An aspartate on a loop of EthD, the ethyl tert-butyl ether degradation protein, gave this target site its character: it offered a binder both a negative charge and an accessible backbone, right beside a hydrophobic stretch of strand. All structures and outcomes below were computed, so they are plausible predictions that no experiment has checked.

Target sequence: MINLTVLYPQPDDVEKFESDYADHIKLFHKRTGLPNDVKPYTVTRFAHGPQGKPPYYLMFSMPFDSAEALELAMTSPGMQAVAADVNRISTWGAPTVLIGQSD

Starting minibinder, 77 residues: SKEEKYRDPFLALSAITDLLEEGKKISEEALRTLEEAIRKFPGLEEAYEKVLRAIREGKKPIEELEKLKEEVRREAQ

Predicted structure:
Amino acid sequence: MINLTVLYPQPDDVEKFESDYADHIKLFHKRTGLPNDVKPYTVTRFAHGPQGKPPYYLMFSMPFDSAEALELAMTSPGMQAVAADVNRISTWGAPTVLIGQSD
Amino acid sequence: SKEEKYRDPFLALSAITDLLEEGKKISEEALRTLEEAIRKFPGLEEAYEKVLRAIREGKKPIEELEKLKEEVRREAQ
Repeated sequence: MINLTVLYPQPDDVEKFESDYADHIKLFHKRTGLPNDVKPYTVTRFAHGPQGKPPYYLMFSMPFDSAEALELAMTSPGMQAVAADVNRISTWGAPTVLIGQSD
Repeated sequence: SKEEKYRDPFLALSAITDLLEEGKKISEEALRTLEEAIRKFPGLEEAYEKVLRAIREGKKPIEELEKLKEEVRREAQ
């Protein structure tokens, strides 16, 4: 599996971030055409950690069957618009974008 | 799971539709990637071949691509 992962830093205003993120996910479904009830990704929130507040608040992760499938999706105009919207919503620091391989 | 089966075919179809709407050419690699994703749905081969032929002829088969997306949605349920 090839995973696209986006990590957002801890926001100063969680309610504003959650509102912006909800709009971001609506844009994602609109530009990909995914039905709202089909969510081939996970969203994990990190409000607390064993050593206090962790450096990231939210992780988006979406697996692809191949690097070619990920590359095709990421080159599309719709996914490029979604990627640009990350900058609008991540106002408390730059997001971290990772492409990983999982077993 | 239906999310796993739906993801790659639907995202490939949507990417190709977007590229066509932007007036971009569709590479043979992109078409092969779509074919590999659609192979999970053996009832869709004829519909895919119509789309493939139209794209190779320089056409923009948007309605056919939207129909394929709906058929993938239906098959994933």

The binder's first helix made most of the contacts. Its Arg7 formed a salt bridge with that target aspartate, Asp65, while its Leu11 rested against target Thr32, Met62 and Phe64. The second helix lay along target Glu68, Ala69, Glu71 and Leu72. Each step made substitutions in the template, meaning the best binder so far.

Step 1, Arg7Ile/Ala15Tyr, came out behind in the prediction. Binder Arg7 had paired with target Asp65 and hydrogen-bonded to the Pro63 backbone, neither of which an isoleucine side chain can do. Binder Ala15 had touched target Leu72, where tyrosine may have been too bulky. The variant could not be placed reliably, so both explanations were inferences.

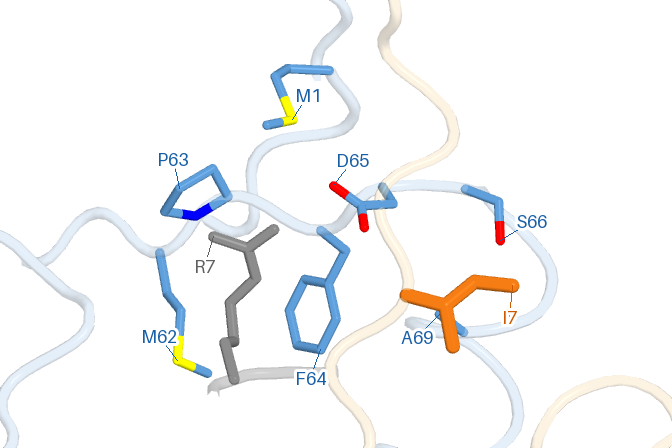
Arg7Ile overlaid on the template's pose, with the old side chain gray, the new one orange and target residues, including Pro63, Phe64 and Asp65, blue. Only one of the repeated predictions is pictured each time, with dashes for its possible hydrogen bonds; the discussion ignores those that don't recur across predictions.

In step 2, Glu3Gln/Ala15Leu was disfavored by the calculation. Binder Glu3 had leaned on target Pro40, and binder Ala15 on target Leu72. No dependable complex emerged to show whether the lost charge or the added bulk mattered more.

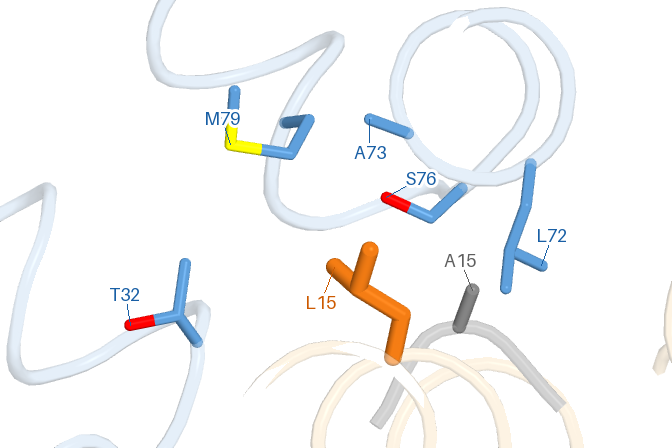
Ala15Leu near target Thr32, Leu72 and Ala73.

Step 3, Arg7Tyr/Asp18Ser, was predicted to diminish binding sharply. Besides the arginine, it removed an aspartate that had touched target Pro77 and hydrogen-bonded to the Gly78 backbone. The binder's position became uncertain, perhaps because polar anchors near both ends of the helix went at once.

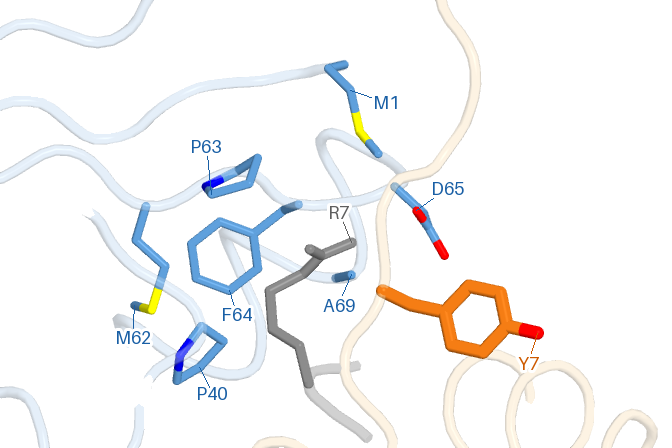
Arg7Tyr overlaid on the template's pose, beside target Pro40, Pro63 and Asp65.

For Tyr6Leu/Asp8Glu in step 4, the predicted effect was positive, and the variant became the template. Binder Tyr6 had spanned target Leu34, Pro35 and Val38, whereas leucine touched only Val38. Binder Glu8 kept the hydrogen bond to the target Asp65 backbone, despite the neighboring like charges, and its longer chain reached target Phe64. Binder Asp18 also gained a salt bridge to target Arg31. Neither substitution could be credited alone.

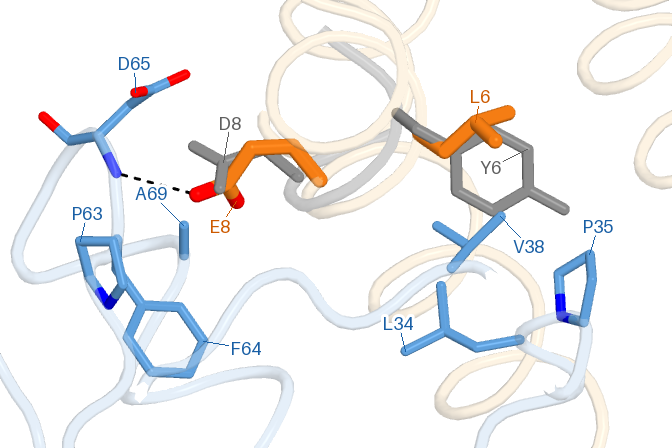
Tyr6Leu/Asp8Glu with target Leu34, Pro35, Val38, Phe64 and Asp65.

With Leu19Val/Arg73Leu in step 5, predicted binding was essentially unchanged, and the template stayed. Binder Val19 still met target Pro77, and binder Leu73 still met target Pro35. Shorter aliphatic side chains apparently sufficed against these proline rings.

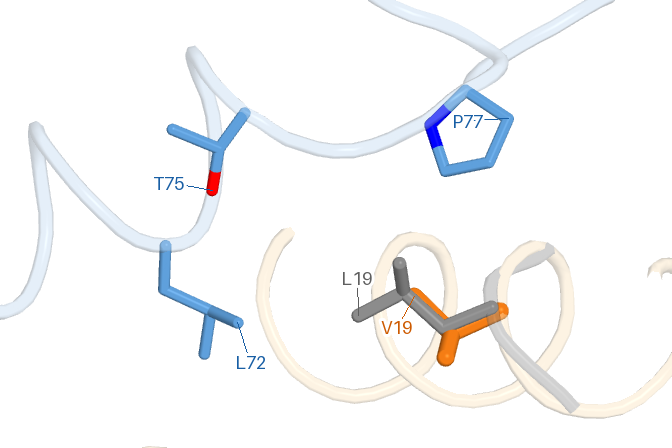
Leu19Val beside target Leu72, Thr75 and Pro77.

Step 6, Glu8Asp/Ala15Arg, fell far behind in the prediction. It shortened the acid facing target Phe64 and Asp65 and put a long, charged chain where alanine had met target Leu72. No trustworthy arrangement was found. Since the starting binder had docked with Asp8, the arginine was the likelier cause.

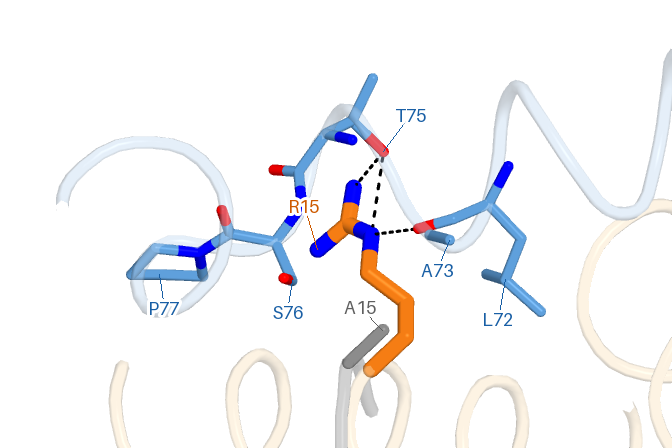
Ala15Arg near target Leu72, Ser76 and Pro77.

Phe10Tyr/Ser14Leu, step 7, reduced predicted binding. Binder Tyr10 added a hydrogen bond to the target Gly33 backbone but lost the phenylalanine's contact with target Pro35. Binder Leu14 still touched target Thr32, without serine's hydrogen bond to its backbone, and the salt bridge to target Arg31 disappeared. The new bond seemingly did not repay these losses.

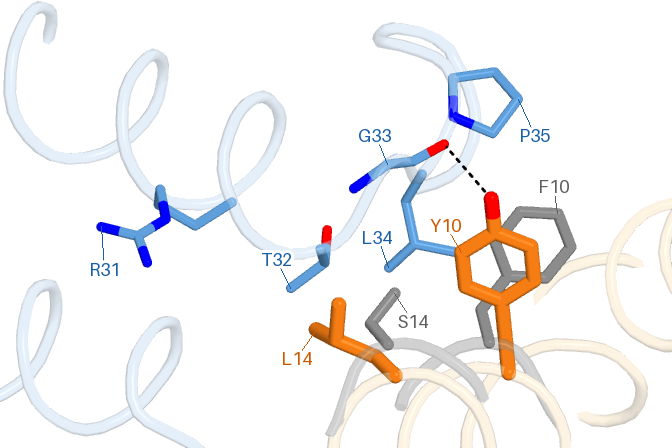
Phe10Tyr/Ser14Leu along the target segment from Arg31 to Pro35.

The calculation disfavored step 8, Glu29Leu/Lys40His. Binder Glu29 had sat near the like charges of target Glu68 and Glu71, and leucine lay against both without that repulsion. However, binder His40 only grazed target Asp65, where lysine had formed a salt bridge. Histidine is mostly uncharged at neutral pH, so the lost pairing may have outweighed any relief.

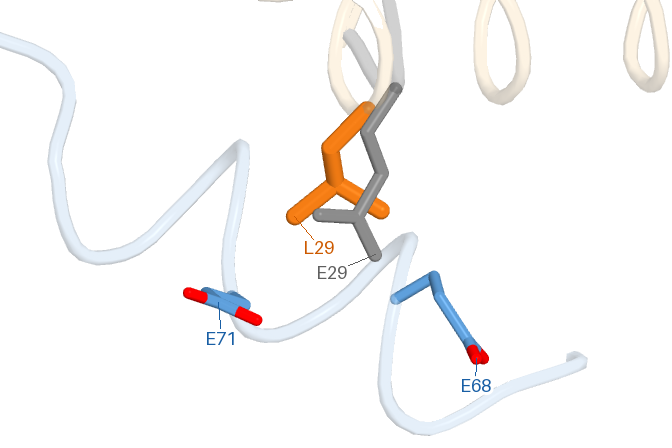
Glu29Leu facing target Glu68 and Glu71.

Step 9, Arg7Phe/Phe10Asn, had a negative predicted effect. Binder Phe7 settled among target Phe28, Thr32, Leu34, Pro40, Met62 and Phe64, giving up the polar links to target Pro63 and Asp65. Binder Asn10 bonded to the target Thr32 backbone but no longer covered the adjoining loop, and binder Ser14 lost its hold on Thr32. Broad hydrophobic contact at one position apparently could not compensate.

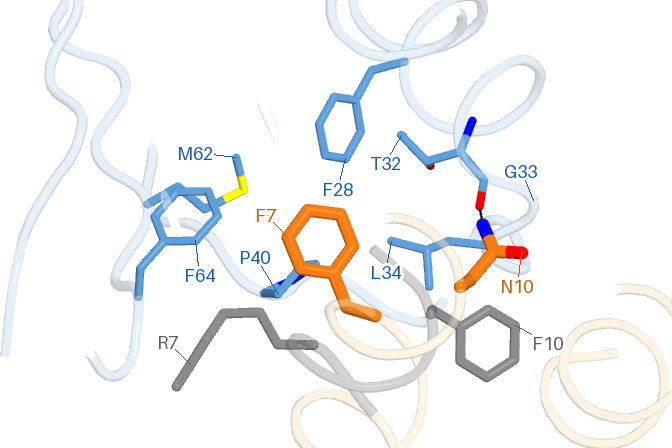
Arg7Phe/Phe10Asn among target Phe28, Thr32, Leu34, Met62 and Phe64.

In step 10, Arg7Glu/Ala15Val was strongly disfavored by the calculation. An acid replaced the partner of target Asp65, plausibly turning attraction into repulsion, and a branched side chain replaced the alanine against target Leu72. The modelled placement was too uncertain to confirm either effect.

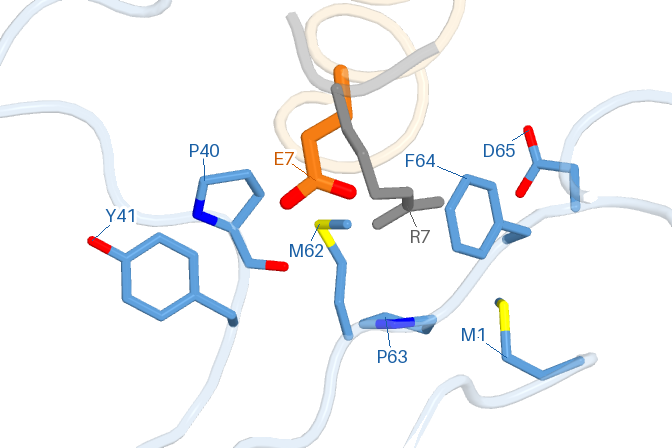
Arg7Glu overlaid on the template's pose, near target Pro40, Pro63 and Asp65.

Step 11, Leu11Ile/Thr33Val, was predicted to boost binding and was carried forward. Binder Ile11 kept leucine's contacts with target Thr32, Met62 and Phe64 and added Ala73. Binder Val33 kept threonine's contacts with target Ala69 and Leu72 and added Glu68. Valine trades a hydroxyl for a methyl at nearly the same size, so the pair probably refined an existing nonpolar fit.

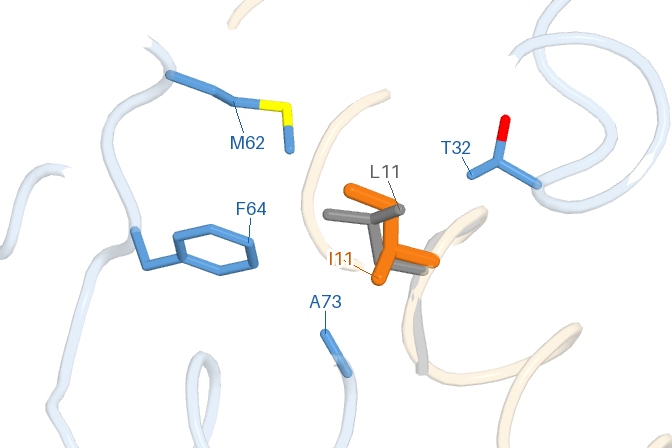
Leu11Ile against target Thr32, Met62, Phe64 and Ala73.

Predicted binding was reduced by Phe10Arg/Glu29Pro in step 12. Binder Arg10 retained contact with target Leu34 and Pro35 but left Gly33, and binder Pro29 lost touch with target Glu68. The binder's Glu3 and Arg7 also shed some packing. A charge may have suited the nonpolar loop poorly, and proline may have disturbed the second helix.

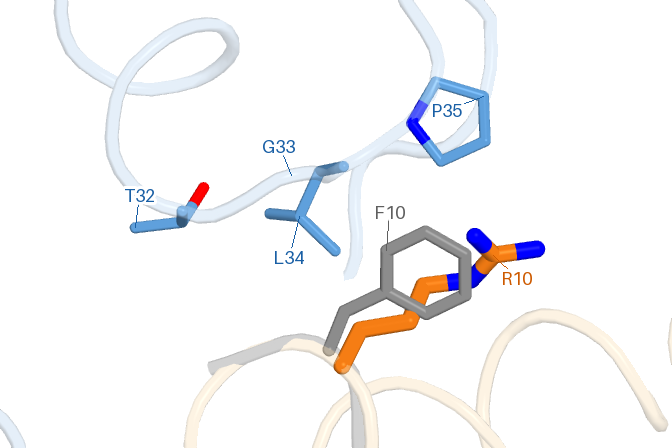
Phe10Arg beside target Gly33, Leu34 and Pro35.

Asp18Leu/Val33Leu, step 13, had a strongly negative predicted effect. Leucine could not reproduce the aspartate's salt bridge to target Arg31 or its hydrogen bond to the Gly78 backbone. At binder position 33, it may have crowded target Ala69 and Leu72, though there was no credible complex to inspect.

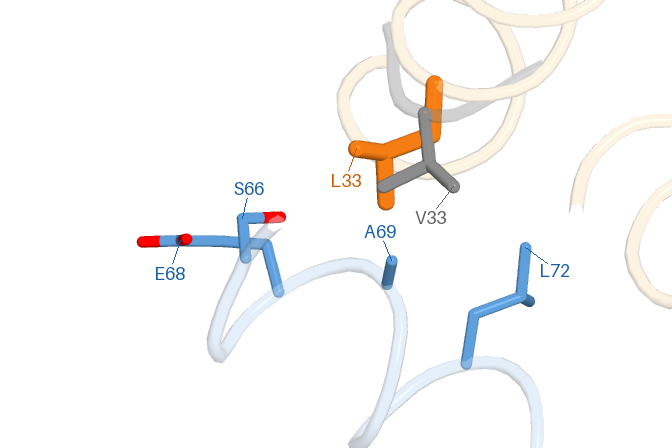
Val33Leu near target Glu68, Ala69 and Leu72.

Step 14, Leu6Trp/Val33Ile, came out far behind in the prediction. Binder Trp6 touched target Pro35 as well as Val38, and binder Ile33 met the same target residues as valine had. The contacts did not explain the drop, although both substitutions added bulk.

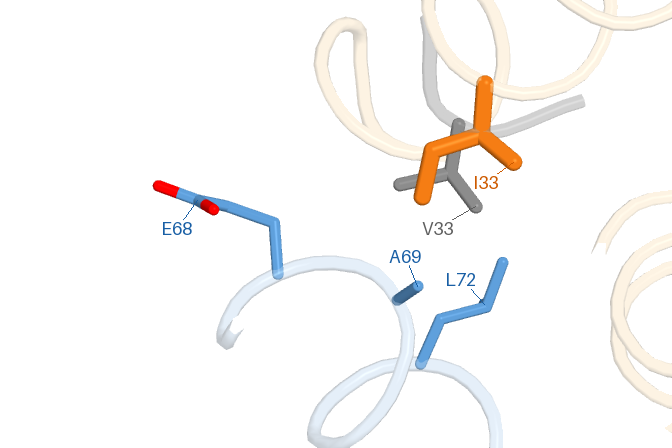
Val33Ile against target Glu68, Ala69 and Leu72.

In step 15, Ala30Arg/Arg39Lys was favored by the calculation and entered the template. Binder Ala30 had simply touched target Leu72. Arginine kept that contact and hydrogen-bonded to the Leu72 backbone and to target Thr75, although binder Asp18 lost its bond to target Gly78. Binder position 39 made no lasting target contact before or after, which suggested, without isolating it, that Arg30 was responsible.

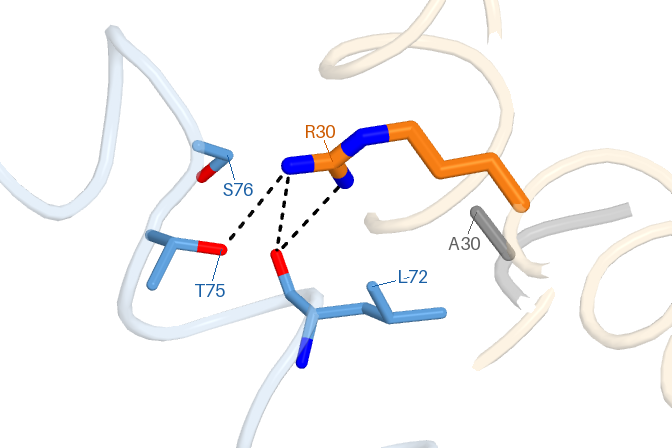
Ala30Arg with target Leu72, Thr75 and Ser76.

Step 16, Ile11Lys/Arg30Glu, greatly reduced predicted binding. Lysine brought a charge to where isoleucine had nestled against target Thr32, Phe64 and Ala73, and burying an unpaired charge is costly. Glutamate could not donate arginine's hydrogen bonds and risked repelling target Glu71. With no reliable binding geometry, these remained chemical inferences.

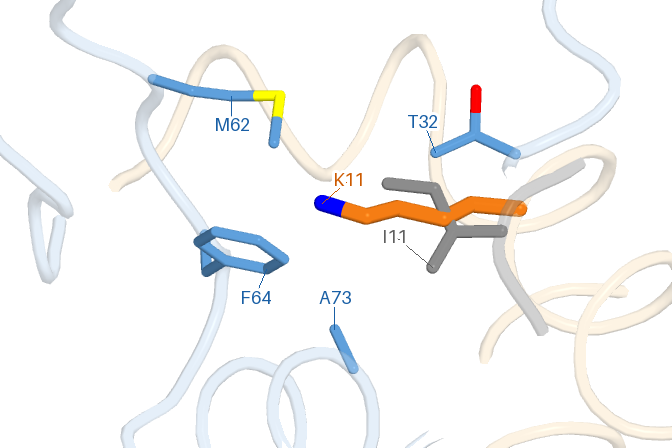
Ile11Lys overlaid on the template's pose, among target Thr32, Met62, Phe64 and Ala73.

Ser14Thr/Glu22Val, step 17, came out about level in the prediction and was not adopted. Binder Thr14 preserved the hydrogen bond to the target Thr32 backbone and also touched target Gly33, while binder Val22 met target Pro77 as glutamate had. The salt bridge to target Arg31 was lost, perhaps offset by new packing on target Leu34 and Leu72.

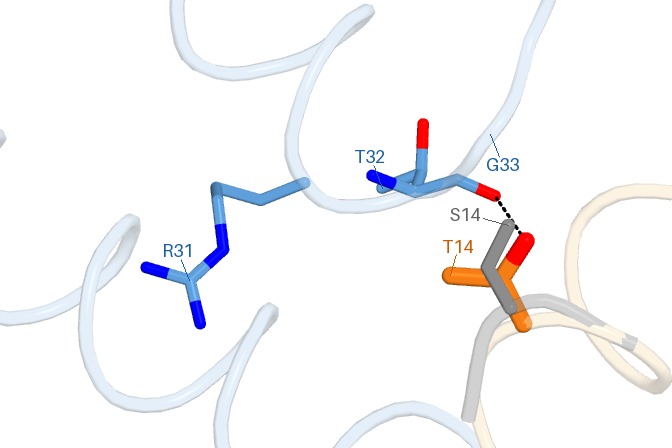
Ser14Thr beside target Arg31, Thr32 and Gly33.

With Glu3Leu/Phe10Met in step 18, predicted binding was improved, and both substitutions were kept. Binder Leu3 added target Val38 to glutamate's contacts with target Lys39 and Pro40. Binder Met10 covered target Gly33 and Leu34 but released Pro35, which binder Leu6 picked up. Together, these nonpolar side chains seemed to fit the loop's hydrophobic surface better.

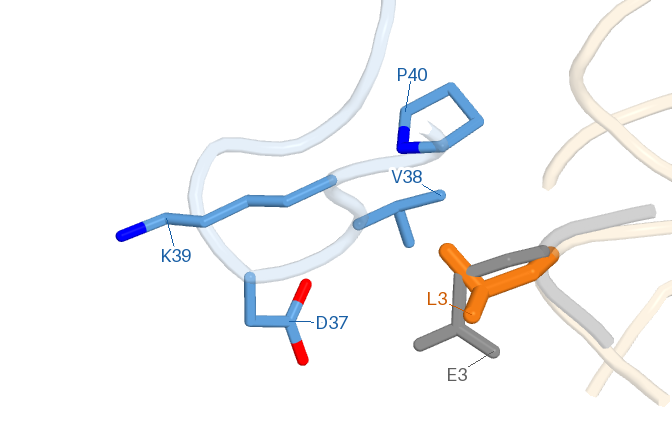
Glu3Leu along target Asp37, Val38, Lys39 and Pro40.

Step 19, Arg7Lys/Leu19Glu, was predicted to diminish binding. Binder Lys7 kept the hydrogen bond to the target Pro63 backbone but, despite its positive charge, made no salt bridge to target Asp65. Binder Glu19 still touched target Pro77, now setting a charge beside a nonpolar ring. Either change could have contributed.

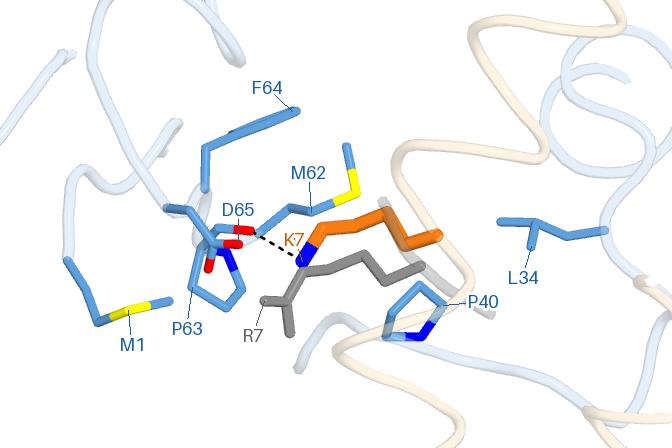
Arg7Lys near target Pro40, Met62, Pro63 and Asp65.

The best design overall was the template from step 18, which came out far ahead of the start in the prediction and had a confidently modelled interface. It carried Glu3Leu/Tyr6Leu/Asp8Glu/Phe10Met/Leu11Ile/Ala30Arg/Thr33Val/Arg39Lys.

Final sequence: SKLEKLREPMIALSAITDLLEEGKKISEERLRVLEEAIKKFPGLEEAYEKVLRAIREGKKPIEELEKLKEEVRREAQ

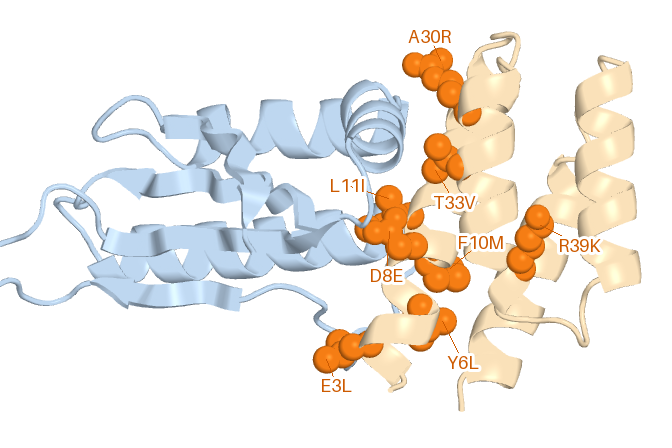
The final complex, with the target pale blue, the binder pale orange and side chains that differ from the start as orange spheres.

Because substitutions came in pairs, the preferences of single positions were inferred. For polar anchors, the predictions favored binder Arg7 against target Asp65 and the Pro63 backbone, supported by binder Glu8 and Lys40. They also favored binder Asp18 between target Arg31 and Gly78, binder Arg30 reaching target Glu71, Leu72 and Thr75, and serine or threonine at binder position 14 for the target Thr32 backbone.

For packing, they favored leucine at binder positions 3 and 6 and methionine at 10, along the target loop from Gly33 to Pro40. Binder Ile11 suited the patch around target Met62 and Phe64, and the compact binder Ala15 and Val33 suited target Leu72. Binder positions 19, 22 and 73 tolerated the aliphatic replacements tried. What the predictions argued against was replacing the binder's Arg7, even with lysine, removing its Asp18, exceeding alanine at 15 or valine at 33, and putting polar or charged side chains at 10 or 11.